# Nanobody mutations against archaeal prefoldin subunit alpha

The target is prefoldin subunit alpha from Archaea: MENSQKLNPEQIIAEYESLKSQAKAYEQNLQMIQGSFTELQSALETLRELDKLEENREALIPLGAGAFIEAVITKPEGAILSIGADVSVKKPMEEALKDLEGKIQDLEKVRKEHSARYEEILQRLQTITPVVEQIMAAFQQQQTGQRNIGESLVQQNKK

The starting binder is a nanobody, numbered sequentially like the target: QVQLAESGGGLVQAGGSLRLSCAASGRNFIFPAMGWFRQAPGKERDFVAGIDWNYEKEYYADSVKGRFTITRDNYKNTLYLQMDSLKPEDTAVYYCKGDAMDLLLLFRADVWGQGTLVTVSS

Co-folded model of the target and the binder:
């Protein structure tokens, strides 16, 4: 693809629309990544608090429809973690905490990569948007000029 | 948890057109790449077209170049295959494939749809 400053208006508009579509794709992925961060962080925080228990804790387990049963949470020796393919493994507490912490670190790497590419797309959009606006303004002025020429057949008595 | 569902298959005369759709559903997944494959009776599943997640590169099998167009709608999380100038040789079950990344378990897996039948009569 040639430099956008050398391209015809149709090519410039096509690049603009492509960049907008790409930006939306990365934005959607970043939203999903943020959701996963929240889930992992909540799980990690909960597991850390359970690891600090010195005595059993009463809890309410929701059944739905505003109903609950009482339960007692004992200090866990570990956690049952999914490893994919509908398989779960019980891990000792230290390993479970490290596993969740590692997943958060790995997800941060994914987020940073996506954010960097998103920023590159936004910078390109920032560069090309004024050119697209000039193209649209030129089309508008051409149509207005053609209309005004047609109306010049009618003599204006004011201004 | 992550599912792909194809639609848009059917019977069409040679020279006609069809548009296949593949709706992706699930949370906490992204798809770095997606594509279409097809399997004719008695044959192996063959690559048709693919698209990467940044939408800068489309890939096509030689047999469909110039006739098929792959696109992706990120708002609907849907993959499309526009099939023009169809030939009897294009008759097959068409499968949508996604290269999924699980954002909670941080692993990659192939996800396939159930397939949609395209029949091209002469």
């Amino acid at each position: 693809m040639e430099n956008s400053q050398k391209l015809n208006p149709e090519q410039i508009i096509a690049e603009y629309e492509s960049l907008k579509s790409q930006a939306k794709a990365y934005e959607q992925n970043l939203q999903m990544i943020q959701g996963s961060f929240t889930e992992l962080q909540s799980a990690l925080e909960t597991l850390r608090e359970l690891d600090k228990l010195e005595e059993n804790r009463e809890a309410l387990i929701p059944l739905g429809a505003g109903a609950f049963i009482e339960a007692v949470i004992t200090k866990p020796e570990g956690a049952i973690l999914s490893i994919g393919a509908d398989v779960s493994v019980k891990k000792p507490m230290e390993e479970a905490l490290k596993d969740l912490e590692g997943k958060i670190q790995d997800l941060e790497k994914v987020r940073k990569e996506h954010s960097a590419r998103y920023e590159e797309i936004l910078q390109r959009l920032q560069t090309i948007t004024p050119v697209v606006e000039q193209i649209m303004a030129a089309f508008q002025q051409q149509q207005t000029g053609q209309r005004n020429i047609g109306e010049s057949l009618v003599q204006q008595n004011k201004k | 948890q992550v599912q792909l569902a194809e639609s848009g298959g059917g019977l069409v005369q040679a020279g006609g057109s069809l548009r296949l759709s593949c709706a992706a559903s699930g949370r906490n997944f992204i798809f770095p790449a997606m594509g279409w494959f097809r399997q004719a009776p008695g044959k192996e599943r063959d690559f048709v077209a693919g698209i990467d997640w940044n939408y800068e590169k489309e890939y096509y099998a030689d047999s469909v170049k110039g006739r098929f167009t792959i696109t992706r709608d990120n708002y609907k999380n849907t993959l499309y295959l526009q099939m023009d100038s169809l030939k009897p040789e294009d008759t097959a079950v068409y499968y949508c494939k996604g290269d999924a990344m699980d954002l909670l378990l941080l692993f990659r897996a192939d996800v396939w749809g159930q397939g949609t039948l395209v029949t091209v009569s002469s």

Every structure and effect on binding described here is a computational prediction, not a measurement.

## 1. Positions 55 and 105

Changing Y to F at position 55 and L to P at position 105 is likely a setback against the starting design, our first baseline. There, binder Y55 in CDR2 rests on target Q22 and A25, and L105 in CDR3 meets target strand residue S82. The mutant cannot be placed reliably. Proline may restrict the loop, but the lost tyrosine hydroxyl could also matter.

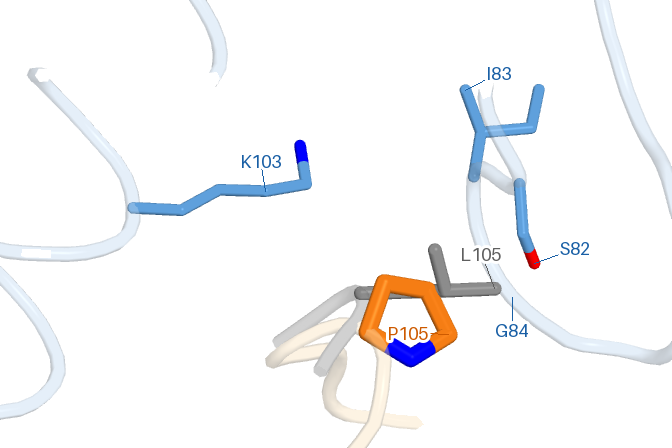
L to P at position 105 near target S82, I83, G84 and K103, with the old side chain gray, the new one orange and target residues blue. The close-ups each come from a single predicted structure, whose polar contacts are dashed; a bond that most other predictions lack is treated as absent in the text.

## 2. Positions 104 and 105

Compared with the baseline, the binder carrying L to I at position 104 and L to F at position 105 shows a large predicted loss of affinity. Binder L104 normally lies against target helix residues S36, E39 and L40. No dependable binding mode emerges. Isoleucine branches closer to the backbone and phenylalanine is bulkier, so either might spoil the fit.

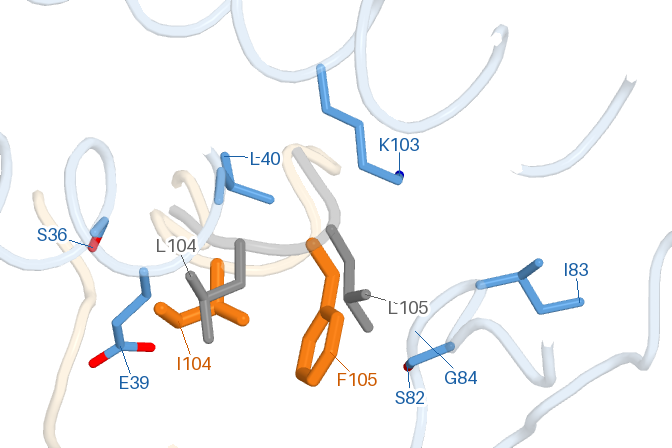
L to I at position 104 and L to F at position 105, with target S36, E39, L40 and S82.

## 3. Positions 30 and 107

With I to K at position 30 and F to I at position 107, predicted association seems to deteriorate sharply. In the baseline, binder I30 in CDR1 touches target N29, and F107 in CDR3 covers target G84. The mutant's placement is uncertain. It may suffer from a charge at a packing site or from losing a flat ring over glycine.

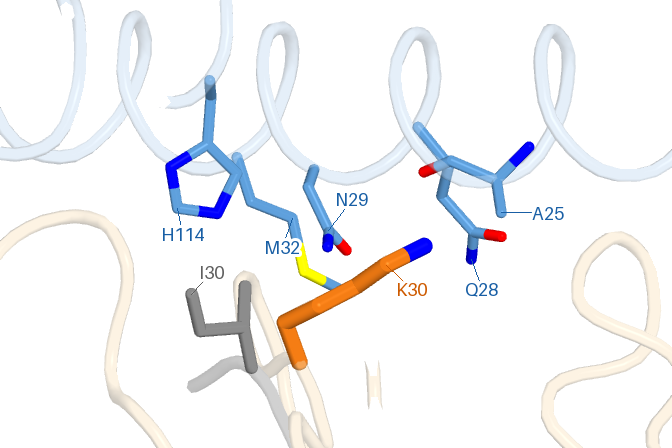
I to K at position 30, overlaid on the baseline pose near target A25, N29 and M32.

## 4. Positions 28 and 54

With N to P at position 28 and N to S at position 54, binding is expected to fall far below the baseline. Binder N28 in CDR1 donates or accepts a hydrogen bond with target S36, while N54 in CDR2 leans on target Y26. The new contacts are unresolved, but proline's side chain cannot make that bond, which is one possible cause.

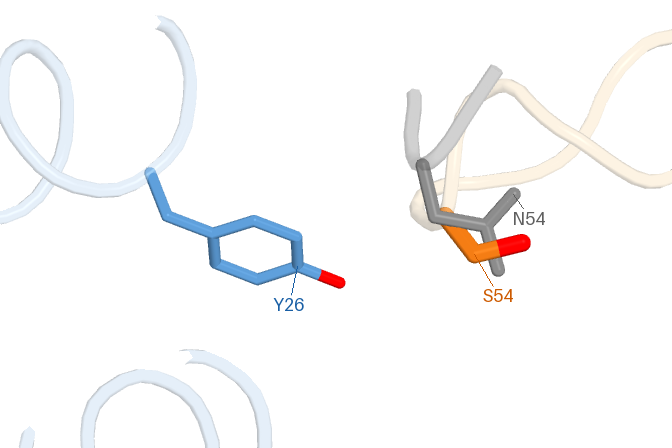
N to S at position 54, beside target Y26.

## 5. Positions 54 and 105

On this prediction, N to Y at position 54 and L to F at position 105 would make binding much weaker. Both put rings where smaller side chains meet target Y26 and S82, and no clear arrangement results. F105 now appears in two poor mutants, which casts suspicion on it without isolating it.

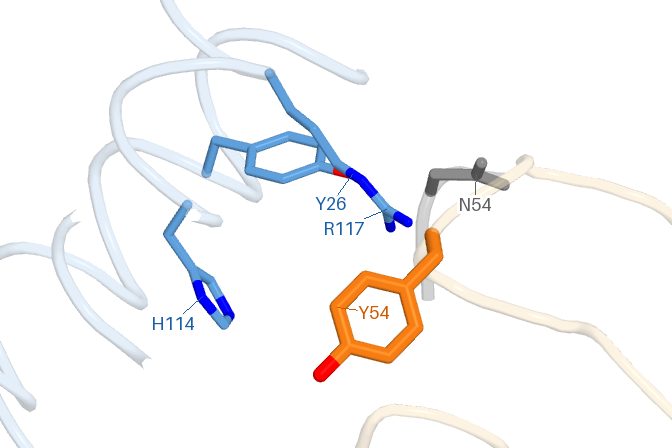
N to Y at position 54, overlaid on the baseline pose near target Y26, H114 and R117.

## 6. Positions 30 and 56

What I to S at position 30 and E to S at position 56 do, basically, is greatly reduce predicted binding. The mutant has no trustworthy placement. Because binder E56 in CDR2 only grazes target Q22, the loss of I30's nonpolar bulk against target N29 is the more plausible cause.

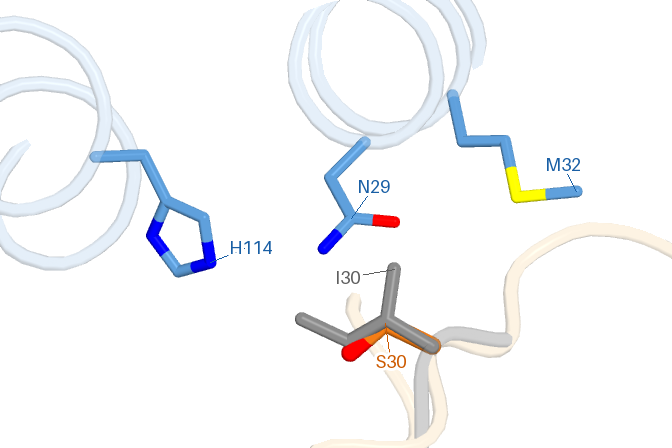
I to S at position 30, overlaid on the baseline pose near target N29, M32 and H114.

## 7. Positions 104 and 105

Changing L to Y at both positions 104 and 105 is likely a major setback. The binder's leucines fit against the target's S36 helix and S82 strand, whereas the tyrosine mutant finds no settled position. Adjacent rings may be too bulky here.

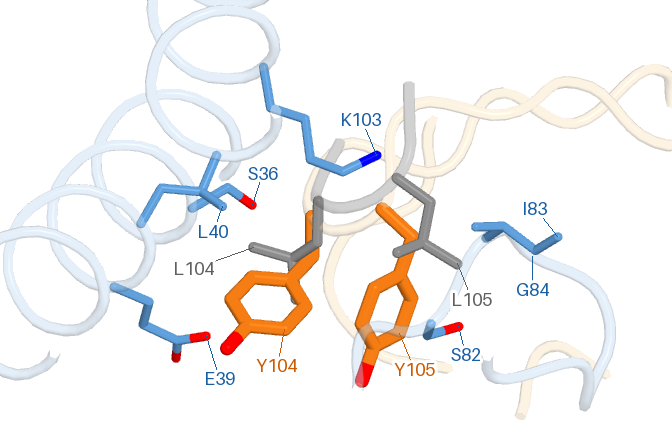
L to Y at positions 104 and 105, with target S36, E39, L40 and S82.

## 8. Positions 54 and 105

Against the baseline, the binder carrying N to D at position 54 and L to S at position 105 shows a predicted gain in affinity. Binder D54 sits more loosely on target Y26 and lightly touches H114 and R117, whose positive charge may favor aspartate. Binder S105 trades leucine's packing on target S82 for glancing contacts with S82, I83, G84 and K103, perhaps easing the loop's fit. Both mutations enter the baseline.

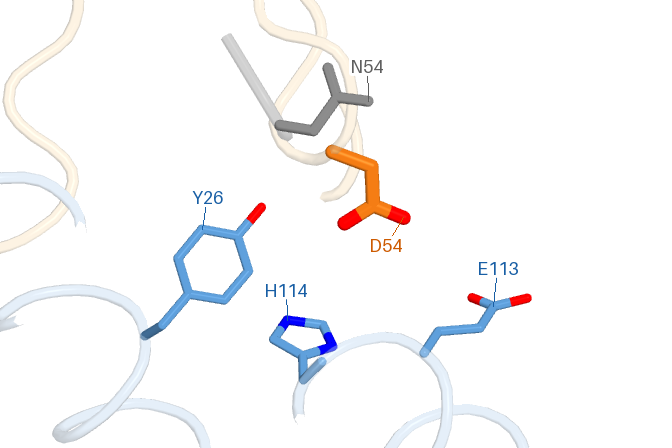
N to D at position 54 near target Y26, E113 and H114, with the earlier binder overlaid on the mutant's pose.

## 9. Positions 103 and 107

With L to M at position 103 and F to Y at position 107, predicted association seems to worsen greatly. In the baseline, binder L103 in CDR3 nestles against hydrophobic target M32 and I33, and F107 covers target G84 and A85. The mutant's contacts cannot be established. Both mutations are conservative, suggesting that at least one site is sensitive to exact shape.

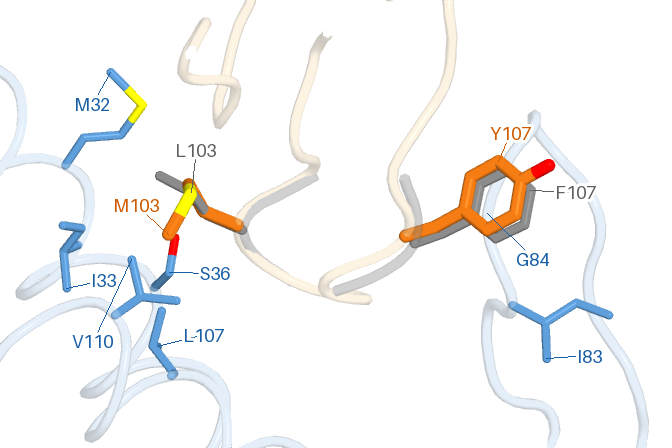
L to M at position 103 and F to Y at position 107, with target M32, I33, I83 and G84.

## 10. Positions 101 and 106

With M to L at position 101 and L to M at position 106, binding is expected to rise above the baseline. In CDR3, L101 touches target V110 more lightly than methionine does, while M106 keeps leucine's contacts with target K103, D106 and L107. Elsewhere, binder W53 gains a hydrogen bond to target Y26, and binder L103 reaches target L107. The benefit may therefore come from a subtle reseating of the loops. Both mutations are carried forward.

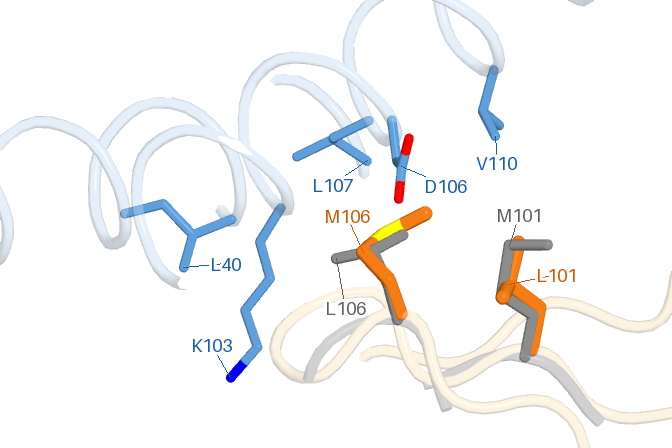
M to L at position 101 and L to M at position 106, with target K103, D106, L107 and V110.

## 11. Positions 29 and 56

On this prediction, F to G at position 29 and E to V at position 56 would make binding weaker. Binder position 29 only brushes target M32 either way, and V56 adds packing on target Q22. Binder W53 shifts from target A25 toward H114, while Y55 picks up A25. These contacts do not explain the decline, though glycine might loosen CDR1.

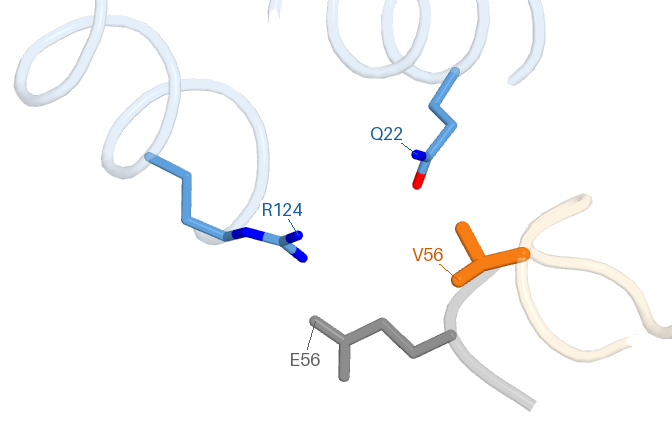
E to V at position 56, with target Q22 and R124.

## 12. Positions 53 and 107

What W to F at position 53 and F to S at position 107 do, basically, is boost predicted binding. In CDR2, F53 gives up tryptophan's hydrogen bond to target Y26 but still contacts A25, Y26 and N29, and adds H114. Binder S107 exchanges packing on target G84 for a hydrogen bond to the backbone of I83, a plausible use for a small hydroxyl beside a strand. Binder N28 also gains a hydrogen bond to target E39, and L104 regains target L40. The pair shares the credit and joins the baseline.

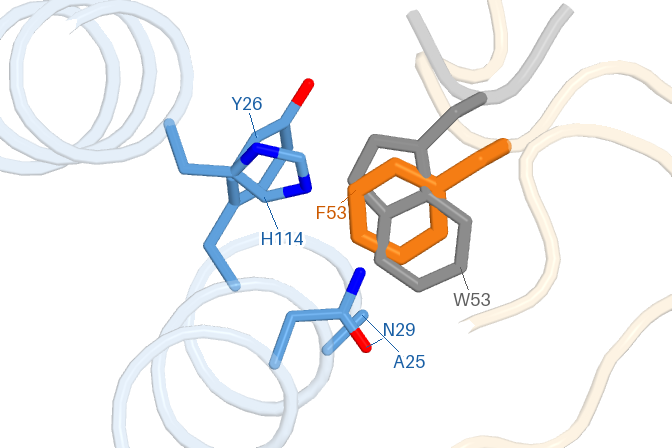
W to F at position 53, with target A25, Y26, N29 and H114.

## 13. Positions 103 and 105

Changing L to R at position 103 and S to D at position 105 is likely a severe setback. Binder L103 now contacts target M32, I33, S36 and L107, and S105 rests on target I83. The mutant cannot be positioned with any certainty, perhaps because charges suit these largely nonpolar surroundings poorly.

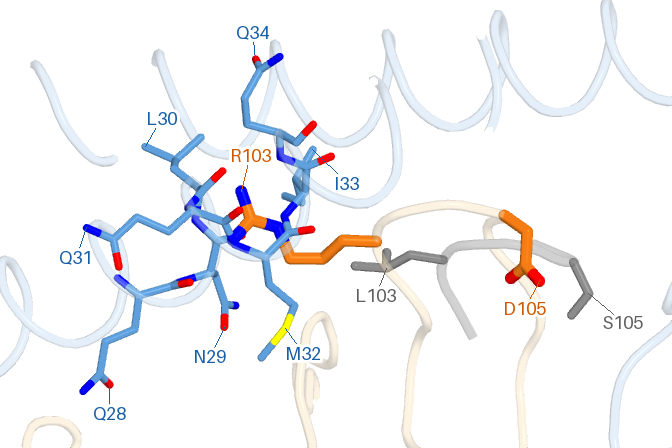
L to R at position 103 and S to D at position 105, overlaid on the baseline pose near target N29, M32 and I33.

## 14. Positions 55 and 103

Relative to the baseline, the binder carrying Y to D at position 55 and L to H at position 103 shows a steep predicted loss of affinity. Its binding mode is unclear. Aspartate removes the ring lying on target Q22, and histidine brings polarity to the patch around target M32 and I33. Every replacement of binder L103 has fared badly, though always alongside another mutation.

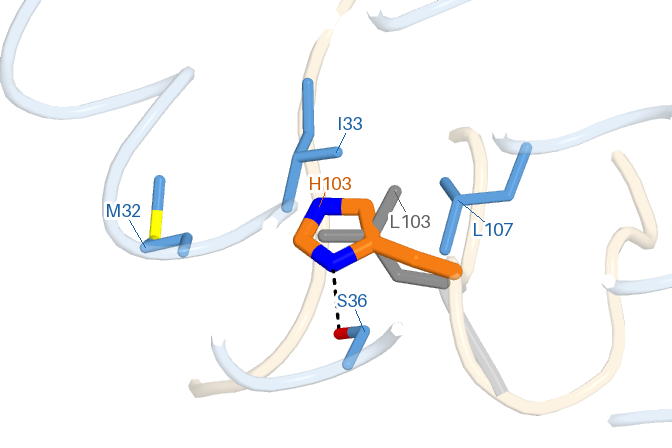
L to H at position 103, with target M32, I33, S36 and L107.

## 15. Positions 55 and 105

With Y to K at position 55 and S to I at position 105, predicted association seems to hold. Binder K55 makes no lasting contact, but neighboring E56 takes over target Q22. Binder I105 keeps target I83 and adds S82 and K103. Both sites may be tolerant, or a gain may offset a loss. The baseline stays unchanged.

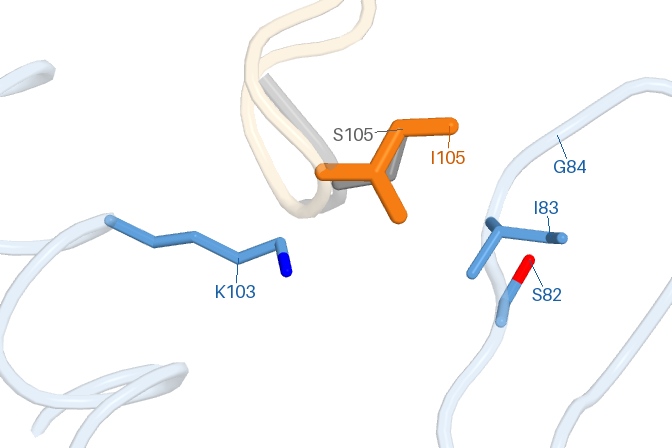
S to I at position 105, with target S82, I83, G84 and K103.

## 16. Positions 28 and 101

With N to M at position 28 and L to Y at position 101, binding is expected to drop well below the baseline. Binder M28 loses asparagine's hydrogen bonds to target S36 and E39, merely skimming M32 and E39. Binder Y101 presses more closely on target V110, the backbone of binder L103 hydrogen-bonds to target S36, and S105 reaches target S82. The lost polar contacts may outweigh these additions, although tyrosine's bulk could also hurt.

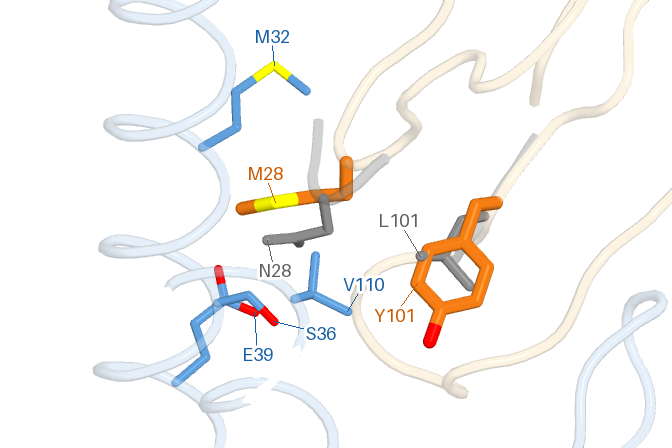
N to M at position 28 and L to Y at position 101, with target M32, S36, E39 and V110.

## 17. Positions 28 and 29

On this prediction, N to Y at position 28 and F to M at position 29 would make binding essentially no different. Binder Y28 keeps a hydrogen bond to target E39 and lies along M32, G35, S36 and E39, while M29 remains peripheral to target M32. Binder L103 gains a backbone hydrogen bond to target S36 and S105 meets target S82, but L104 loses target L40. Unlike methionine, tyrosine preserves a polar link at position 28, which may explain its tolerance. Neither mutation is kept.

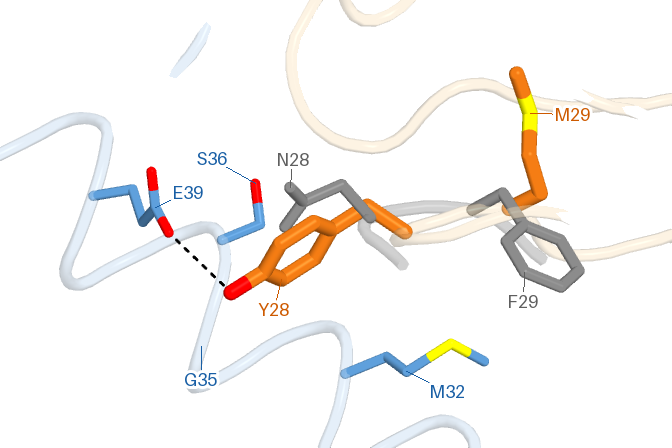
N to Y at position 28 and F to M at position 29, with target M32, G35, S36 and E39.

## The final design and what the target wants

The best design is mutant 12, predicted to bind far better than the start: QVQLAESGGGLVQAGGSLRLSCAASGRNFIFPAMGWFRQAPGKERDFVAGIDFDYEKEYYADSVKGRFTITRDNYKNTLYLQMDSLKPEDTAVYYCKGDALDLLSMSRADVWGQGTLVTVSS

It carries F53, D54, L101, S105, M106 and S107, and its modelled interface is well defined.

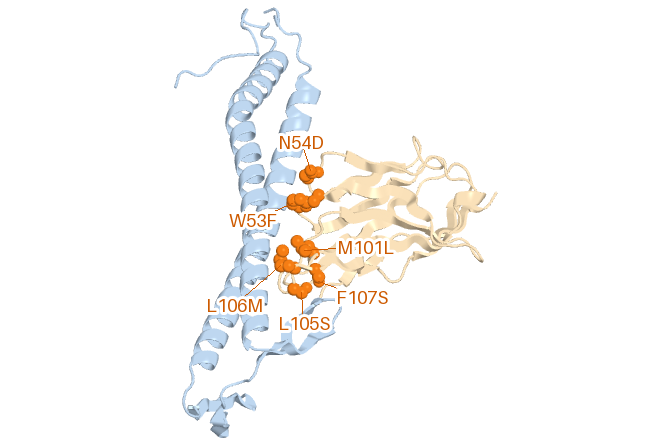
The final complex, with the target pale blue, the binder pale orange and side chains that differ from the start as orange spheres.

The predictions favor a nonpolar CDR3 core: binder L103 against target M32, I33 and L107, L104 against target S36, E39 and L40, and methionine or leucine at 106 against target K103, D106 and L107. Beside the target strand, they favor serine at 107 to bond with the I83 backbone, and serine or isoleucine at 105.

In CDR1, they favor a hydrogen-bonding side chain at 28 facing target E39, and isoleucine at 30 on target N29 and M32. In CDR2, an aromatic ring at 53 suits target A25, Y26, N29 and H114, with aspartate accepted at 54. Framework N74 and Y75, never mutated, add hydrogen bonds to target S21 and the K20 backbone, respectively.

The predictions argue against replacing binder L103 or L104, polar residues at 30, proline or methionine at 28, and rings, proline or aspartate at 105. Because every mutation was tested in a pair, these preferences remain inferences.